# Nanobody variants against a HicA family toxin

The target is a bacterial addiction module toxin of the HicA family.

Target sequence: MGLLSGLSYRDIARKLRVAGFEFDRTAKGSHEIWRNKLDGRRTTVPHHPGTLPEGTVRAIIRQAGLSVSEFIDL

Starting nanobody, numbered sequentially along the chain: EVQLVESGGGLVQPGGSLRLSCAASGFTFSDNLMSWVRQAPGKGLEWIGRISPSGYTDYNPSLKSLVTISRDNSKNTLYLQMNSLRAEDTATYYCATGTPDDNSPEVKYYWGQGTTVTVSS

All structures and changes in binding come from computer modelling of the interface, not from measurement.

## CDR contacts around target E22, L38 and E70

What does the double mutation Y56->H/V107->M do to the starting nanobody, the initial baseline?

Prediction: The variant is expected to bind more weakly. In the baseline, binder Y56 in CDR2 rests against target S69 and E70, while V107 in CDR3 lies against target R17, G20 and E22. The variant cannot be placed reliably on the target, and neither mutation can be blamed alone.

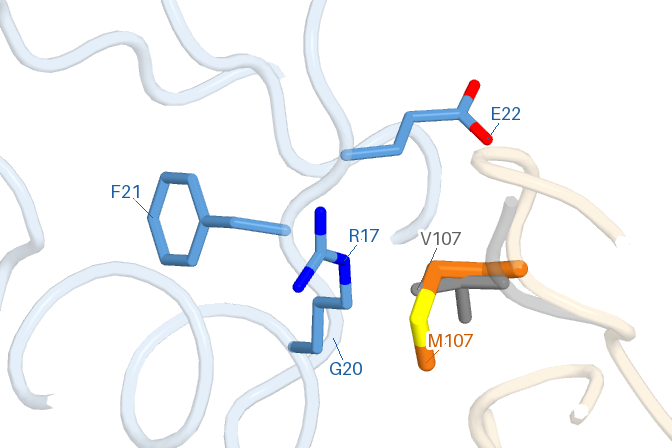
V107->M is shown with the old side chain in gray, the new one in orange and target R17, G20, F21 and E22 in blue. Throughout, dashed lines are the polar contacts of just the one model drawn; the description keeps to bonds found in a majority of the models.

How does the binder fare with S35->G/Y109->I?

Prediction: Modelled binding is weaker. Binder S35 in CDR1 only grazes target L38, but Y109 in CDR3 covers target K37 and L38 and hydrogen-bonds to the backbone of G20 and K37. An isoleucine side chain cannot form those bonds, which may matter, but the new arrangement is uncertain and both positions change together.

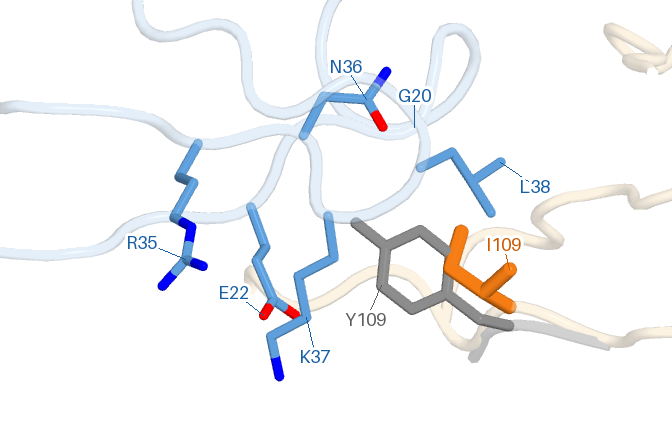
Y109->I is overlaid on the baseline pose near target G20, K37 and L38.

What follows from S35->D/R50->F?

Prediction: This pair is expected to hurt. Binder R50 in CDR2 forms salt bridges with target D39 and E70 and hydrogen-bonds to the G65 backbone, despite lying near the like-charged target R41. No dependable structure emerges, but losing a positive charge and adding a negative one plausibly suits these acidic neighbours poorly.

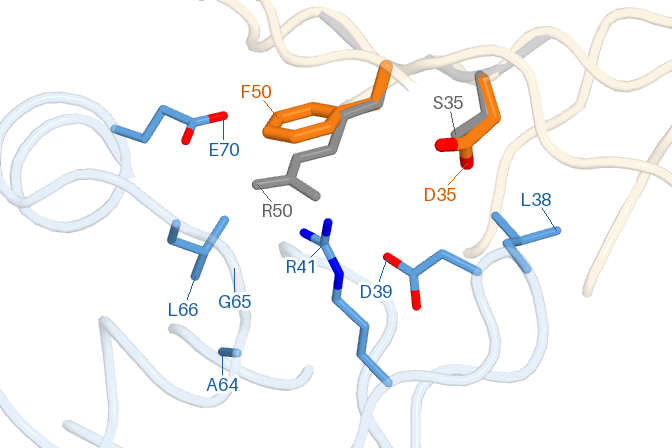
S35->D/R50->F is overlaid on the baseline pose near target L38, D39, R41, G65 and E70.

Does G98->R in CDR3 help or hurt?

Prediction: Computed binding weakens. Binder G98 makes only glancing contact with target V18 and L38. There may be too little room for arginine, or the loop may need glycine's flexibility, but the variant's placement is too uncertain to tell.

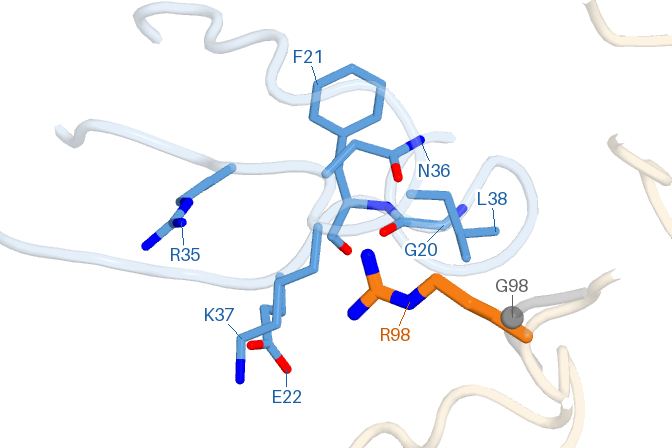
G98->R is superimposed on the baseline pose beside target G20, E22, K37 and L38.

What is the effect of V107->N?

Prediction: The nanobody is predicted to bind more weakly. Its V107 fits against target R17, G20 and E22, and its backbone hydrogen-bonds to E22. Asparagine yields no trustworthy pose, so a preference for valine's nonpolar, branched shape is an inference.

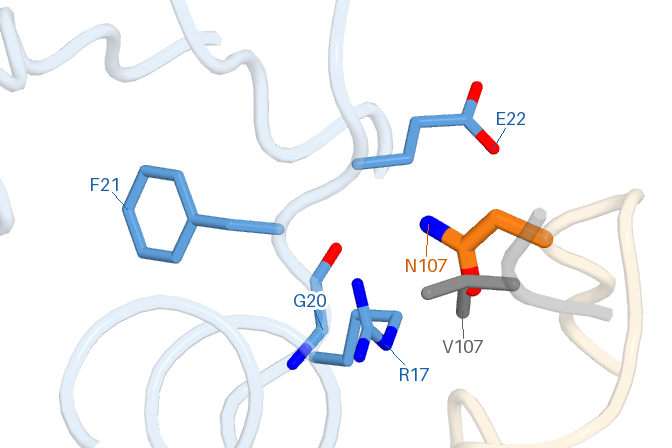
V107->N is overlaid on the baseline pose near target R17, G20 and E22.

## CDR2 beside target E70, CDR3 beside target G20

How does S52->T compare with the baseline?

Prediction: Expected binding is about the same, and the mutation is not kept. Binder S52 sits against target E70. Threonine retains that contact and also touches and hydrogen-bonds to target D73, so an added bond need not bring a predicted gain.

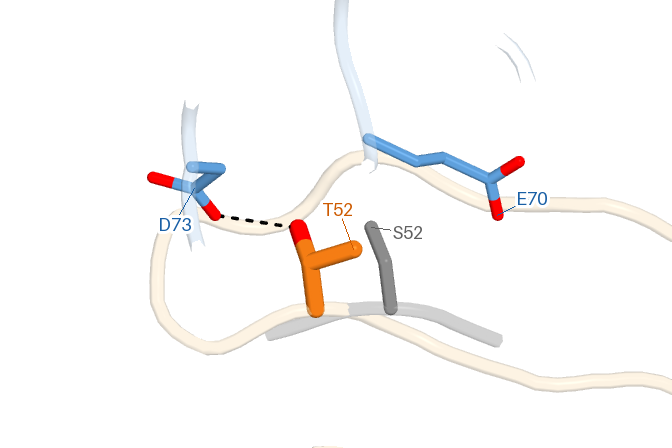
S52->T is shown beside target E70 and D73.

What happens with V107->Y?

Prediction: Tyrosine is expected to hurt. Its ring is much larger than the valine lying against target R17, G20 and E22, and its own contacts are unresolved. Taken with asparagine and the paired methionine mutation, this suggests a site suited to a compact nonpolar side chain.

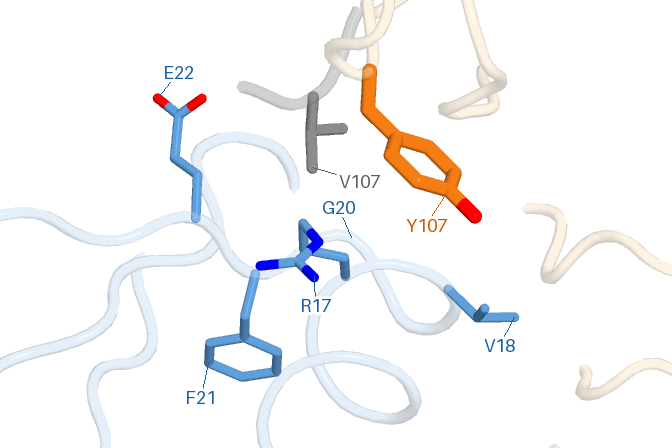
V107->Y is superimposed on the baseline pose near target R17, V18, G20 and E22.

How does binding respond to S52->N?

Prediction: It is predicted to weaken. Asparagine is polar like serine but reaches farther, which may spoil the fit against target E70. The modelling does not settle where this variant sits.

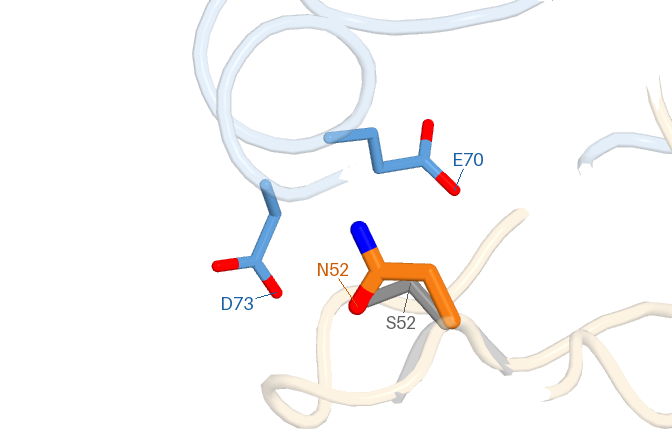
S52->N is overlaid on the baseline pose beside target E70 and D73.

What does S52->H do?

Prediction: Histidine gives weaker predicted binding. A ring replaces the small side chain next to target E70, and no reliable complex results. With threonine tolerated and both asparagine and histidine disfavored, binder position 52 seems to suit a small hydroxyl-bearing residue.

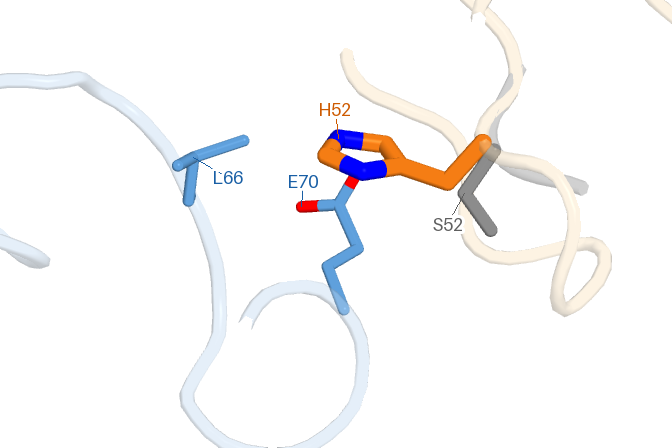
S52->H is overlaid on the baseline pose beside target L66 and E70.

How does Y109->H fare?

Prediction: The variant is expected to bind more weakly, leaving the starting nanobody as the baseline. Histidine keeps a ring but lacks tyrosine's hydroxyl and length, so it may be unable to both cover target K37 and L38 and reach the backbone of G20 and K37. Its actual contacts remain uncertain.

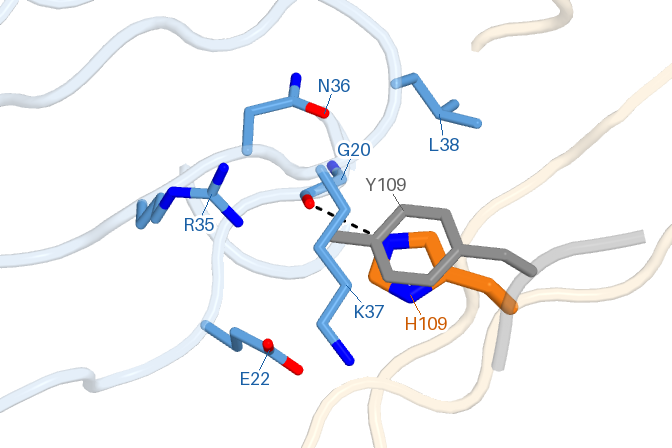
Y109->H is shown near target G20, K37 and L38.

## CDR3 along target R17, E22 and F23

What is the effect of E106->R?

Prediction: The variant is predicted to bind more tightly and becomes the baseline. Binder E106 only brushes target E22, a like charge. R106 forms a salt bridge with E22 and hydrogen-bonds to the target F23 backbone, while the backbones of binder D101, S104 and R106 gain hydrogen bonds to target R17. Removing an acid from beside E22 probably contributes.

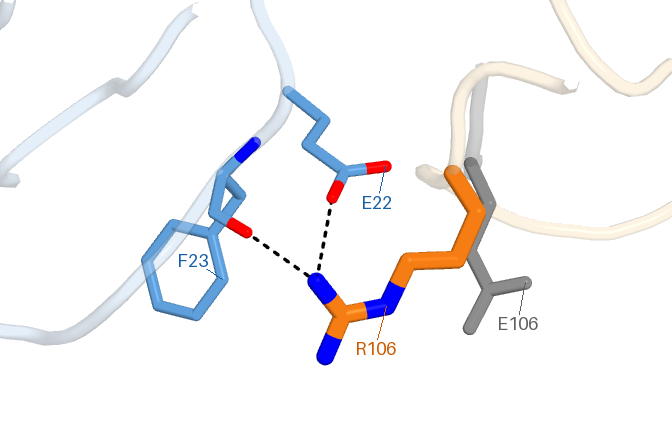
E106->R is shown beside target E22 and F23.

What happens with P105->N?

Prediction: The mutation is expected to help and is carried forward. Binder P105 scarcely meets target R17, E22 and F23, whereas N105 hydrogen-bonds to target Y9, rests on W34 and forms a backbone-to-backbone hydrogen bond with F23. Unlike proline, asparagine has a backbone NH, which may let the loop pair with this target strand. That apparently outweighs the loss of binder R50's salt bridge to target D39 and of R106's bonds to target R17 and E22.

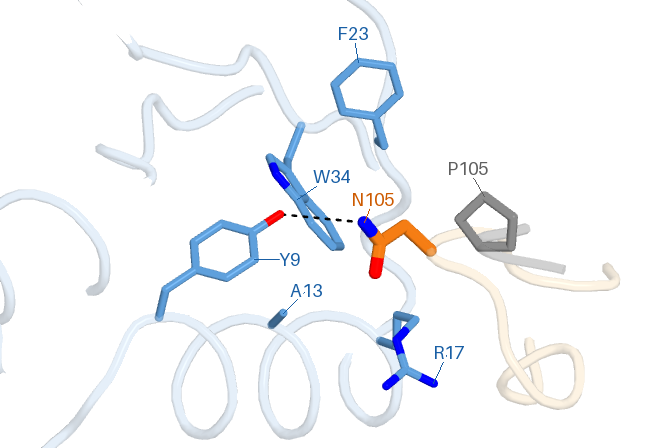
P105->N is shown among target Y9, R17, F23 and W34.

Does P100->Y help or hurt?

Prediction: Modelled binding is far weaker. Binder P100 nestles against R17 and V18 on a target helix, while tyrosine keeps only R17. Binder N105 also loses its backbone bond to target F23 and its contact with W34, although R50 regains the bridge to target D39. Proline may hold CDR3 in the shape that N105 needs.

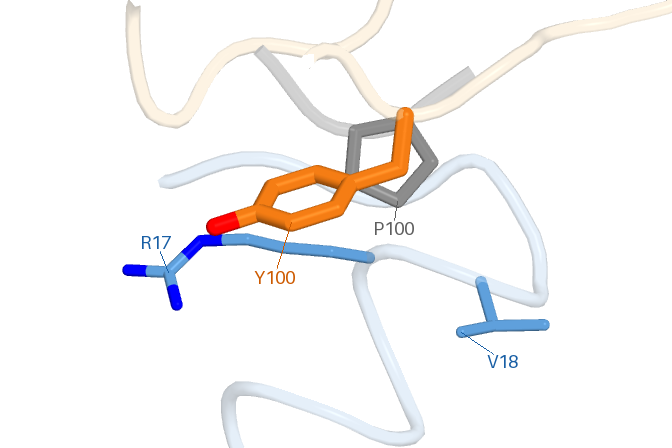
P100->Y is shown beside target R17 and V18.

## CDR2 near target D73 and R41, and the CDR3 loop

How does S54->R compare with the baseline?

Prediction: Computed binding is stronger, and R54 joins the baseline. Binder S54, which hydrogen-bonds to target D73 in the starting complex, hardly reaches it by this stage. Arginine lies against D73 and forms a salt bridge, so its length and charge probably suit this acidic helix.

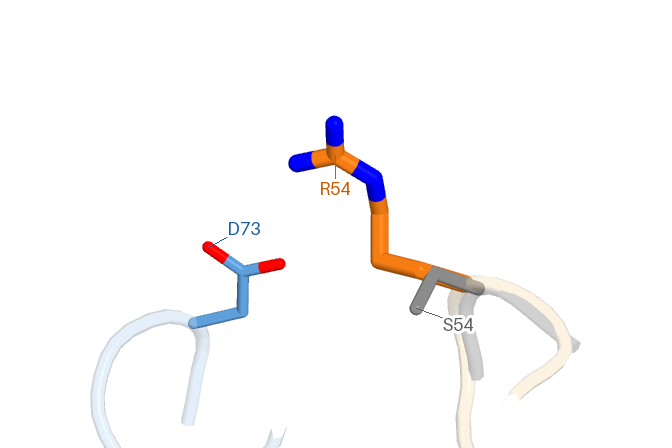
S54->R is shown beside target D73.

What follows from D58->G/R106->Y?

Prediction: The pair is expected to help, and both mutations are kept. Binder R106 now only skims target R17, E22 and F23, whereas Y106 lies against E22 and F23. G58 gives up the salt bridge from binder D58 to target R41 and makes no lasting contact. Target R41 also ceases to touch binder W47 or sit near the like-charged R50.

Elsewhere, binder R50, Y56 and Y109 gain contact with target L66, D73 and E22 respectively, while binder A96 loses target L38. Better packing and less repulsion may both contribute, but neither mutation can be credited alone.

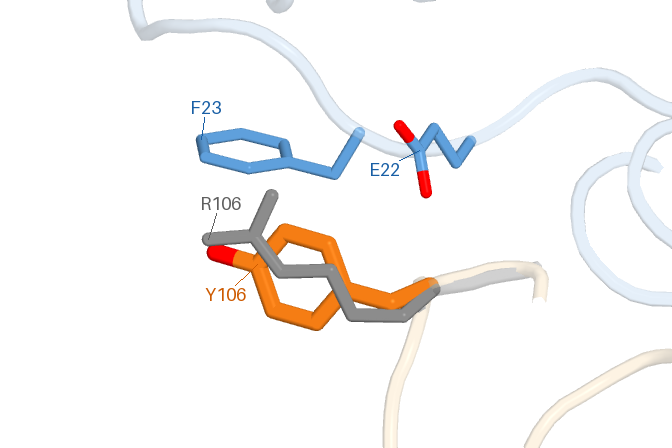
R106->Y is shown beside target E22 and F23.

How does the binder fare with G98->E/Y106->W?

Prediction: It is predicted to bind far more weakly. Glutamate adds bulk and charge where binder G98 grazes target L38, and tryptophan enlarges the ring resting on target E22 and F23. Either could disturb the fit, and there is no reliable structure to show how.

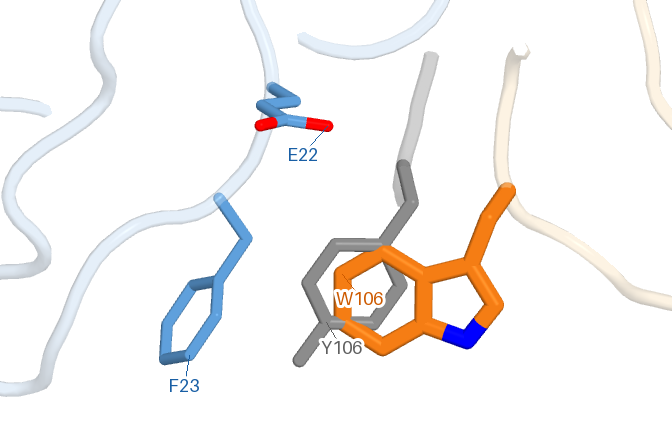
Y106->W is overlaid on the baseline pose beside target E22 and F23.

What does S104->Y do?

Prediction: This mutation is expected to hurt and is not kept. Binder S104 lightly touches target R17, while tyrosine finds no stable partner. Binder N105 loses its hydrogen bond to target Y9, and Y106 and Y109 lose contact with target F23 and E22 respectively, suggesting that the ring unsettles the loop.

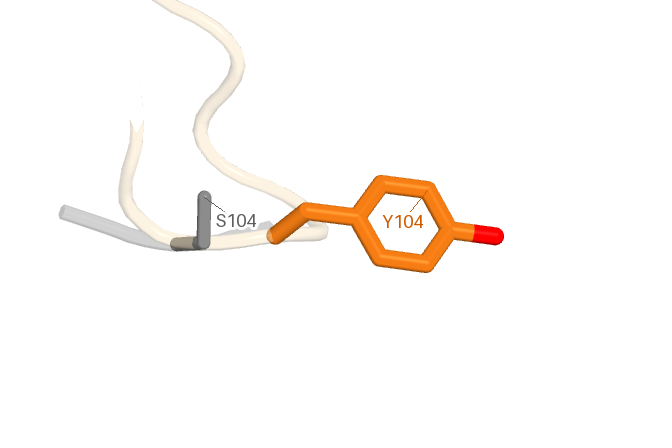
S104->Y is shown with no target residue close enough to draw.

## The whole interface

The best design carries S54->R/D58->G/P105->N/E106->Y. It is predicted to bind far more tightly than the starting nanobody, and its interface is modelled with confidence.

Final sequence: EVQLVESGGGLVQPGGSLRLSCAASGFTFSDNLMSWVRQAPGKGLEWIGRISPRGYTGYNPSLKSLVTISRDNSKNTLYLQMNSLRAEDTATYYCATGTPDDNSNYVKYYWGQGTTVTVSS

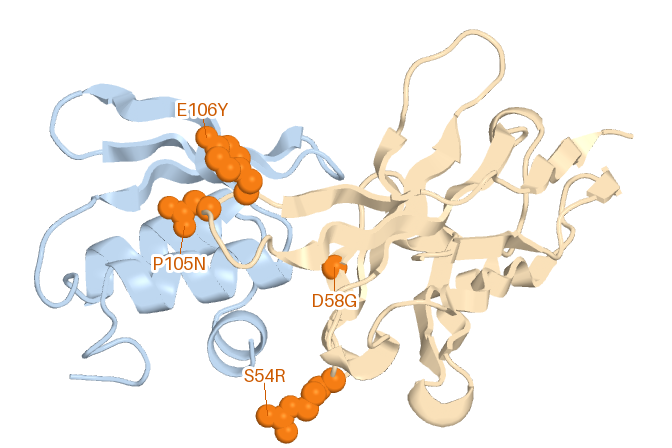
The final complex shows the target in pale blue and the binder in pale orange, with side chains that differ from the start as orange spheres.

In CDR2, the predictions favor positive charge facing the target's acidic helix, with binder R50 at E70 and R54 at D73. Binder Y56 supplies an aromatic surface alongside, and position 52 suits serine or threonine. Glycine at 58 is supported only in combination with Y106.

In CDR3, they favor proline at 100 against target R17 and V18, asparagine at 105 bonding to target Y9, R17 and the F23 backbone, and tyrosine at 106 over target E22 and F23. A compact valine suits 107, and tyrosine at 109 combines packing on target K37 and L38 with bonds to the target backbone. Binder L33, W47 and W111 touch target A19, D39 and L38 respectively, but no variant tests them.

The predictions argue against an acid at binder position 106, side chains larger than threonine at 52, bulk at 98 or 104, and the tested replacements of P100, V107 and Y109.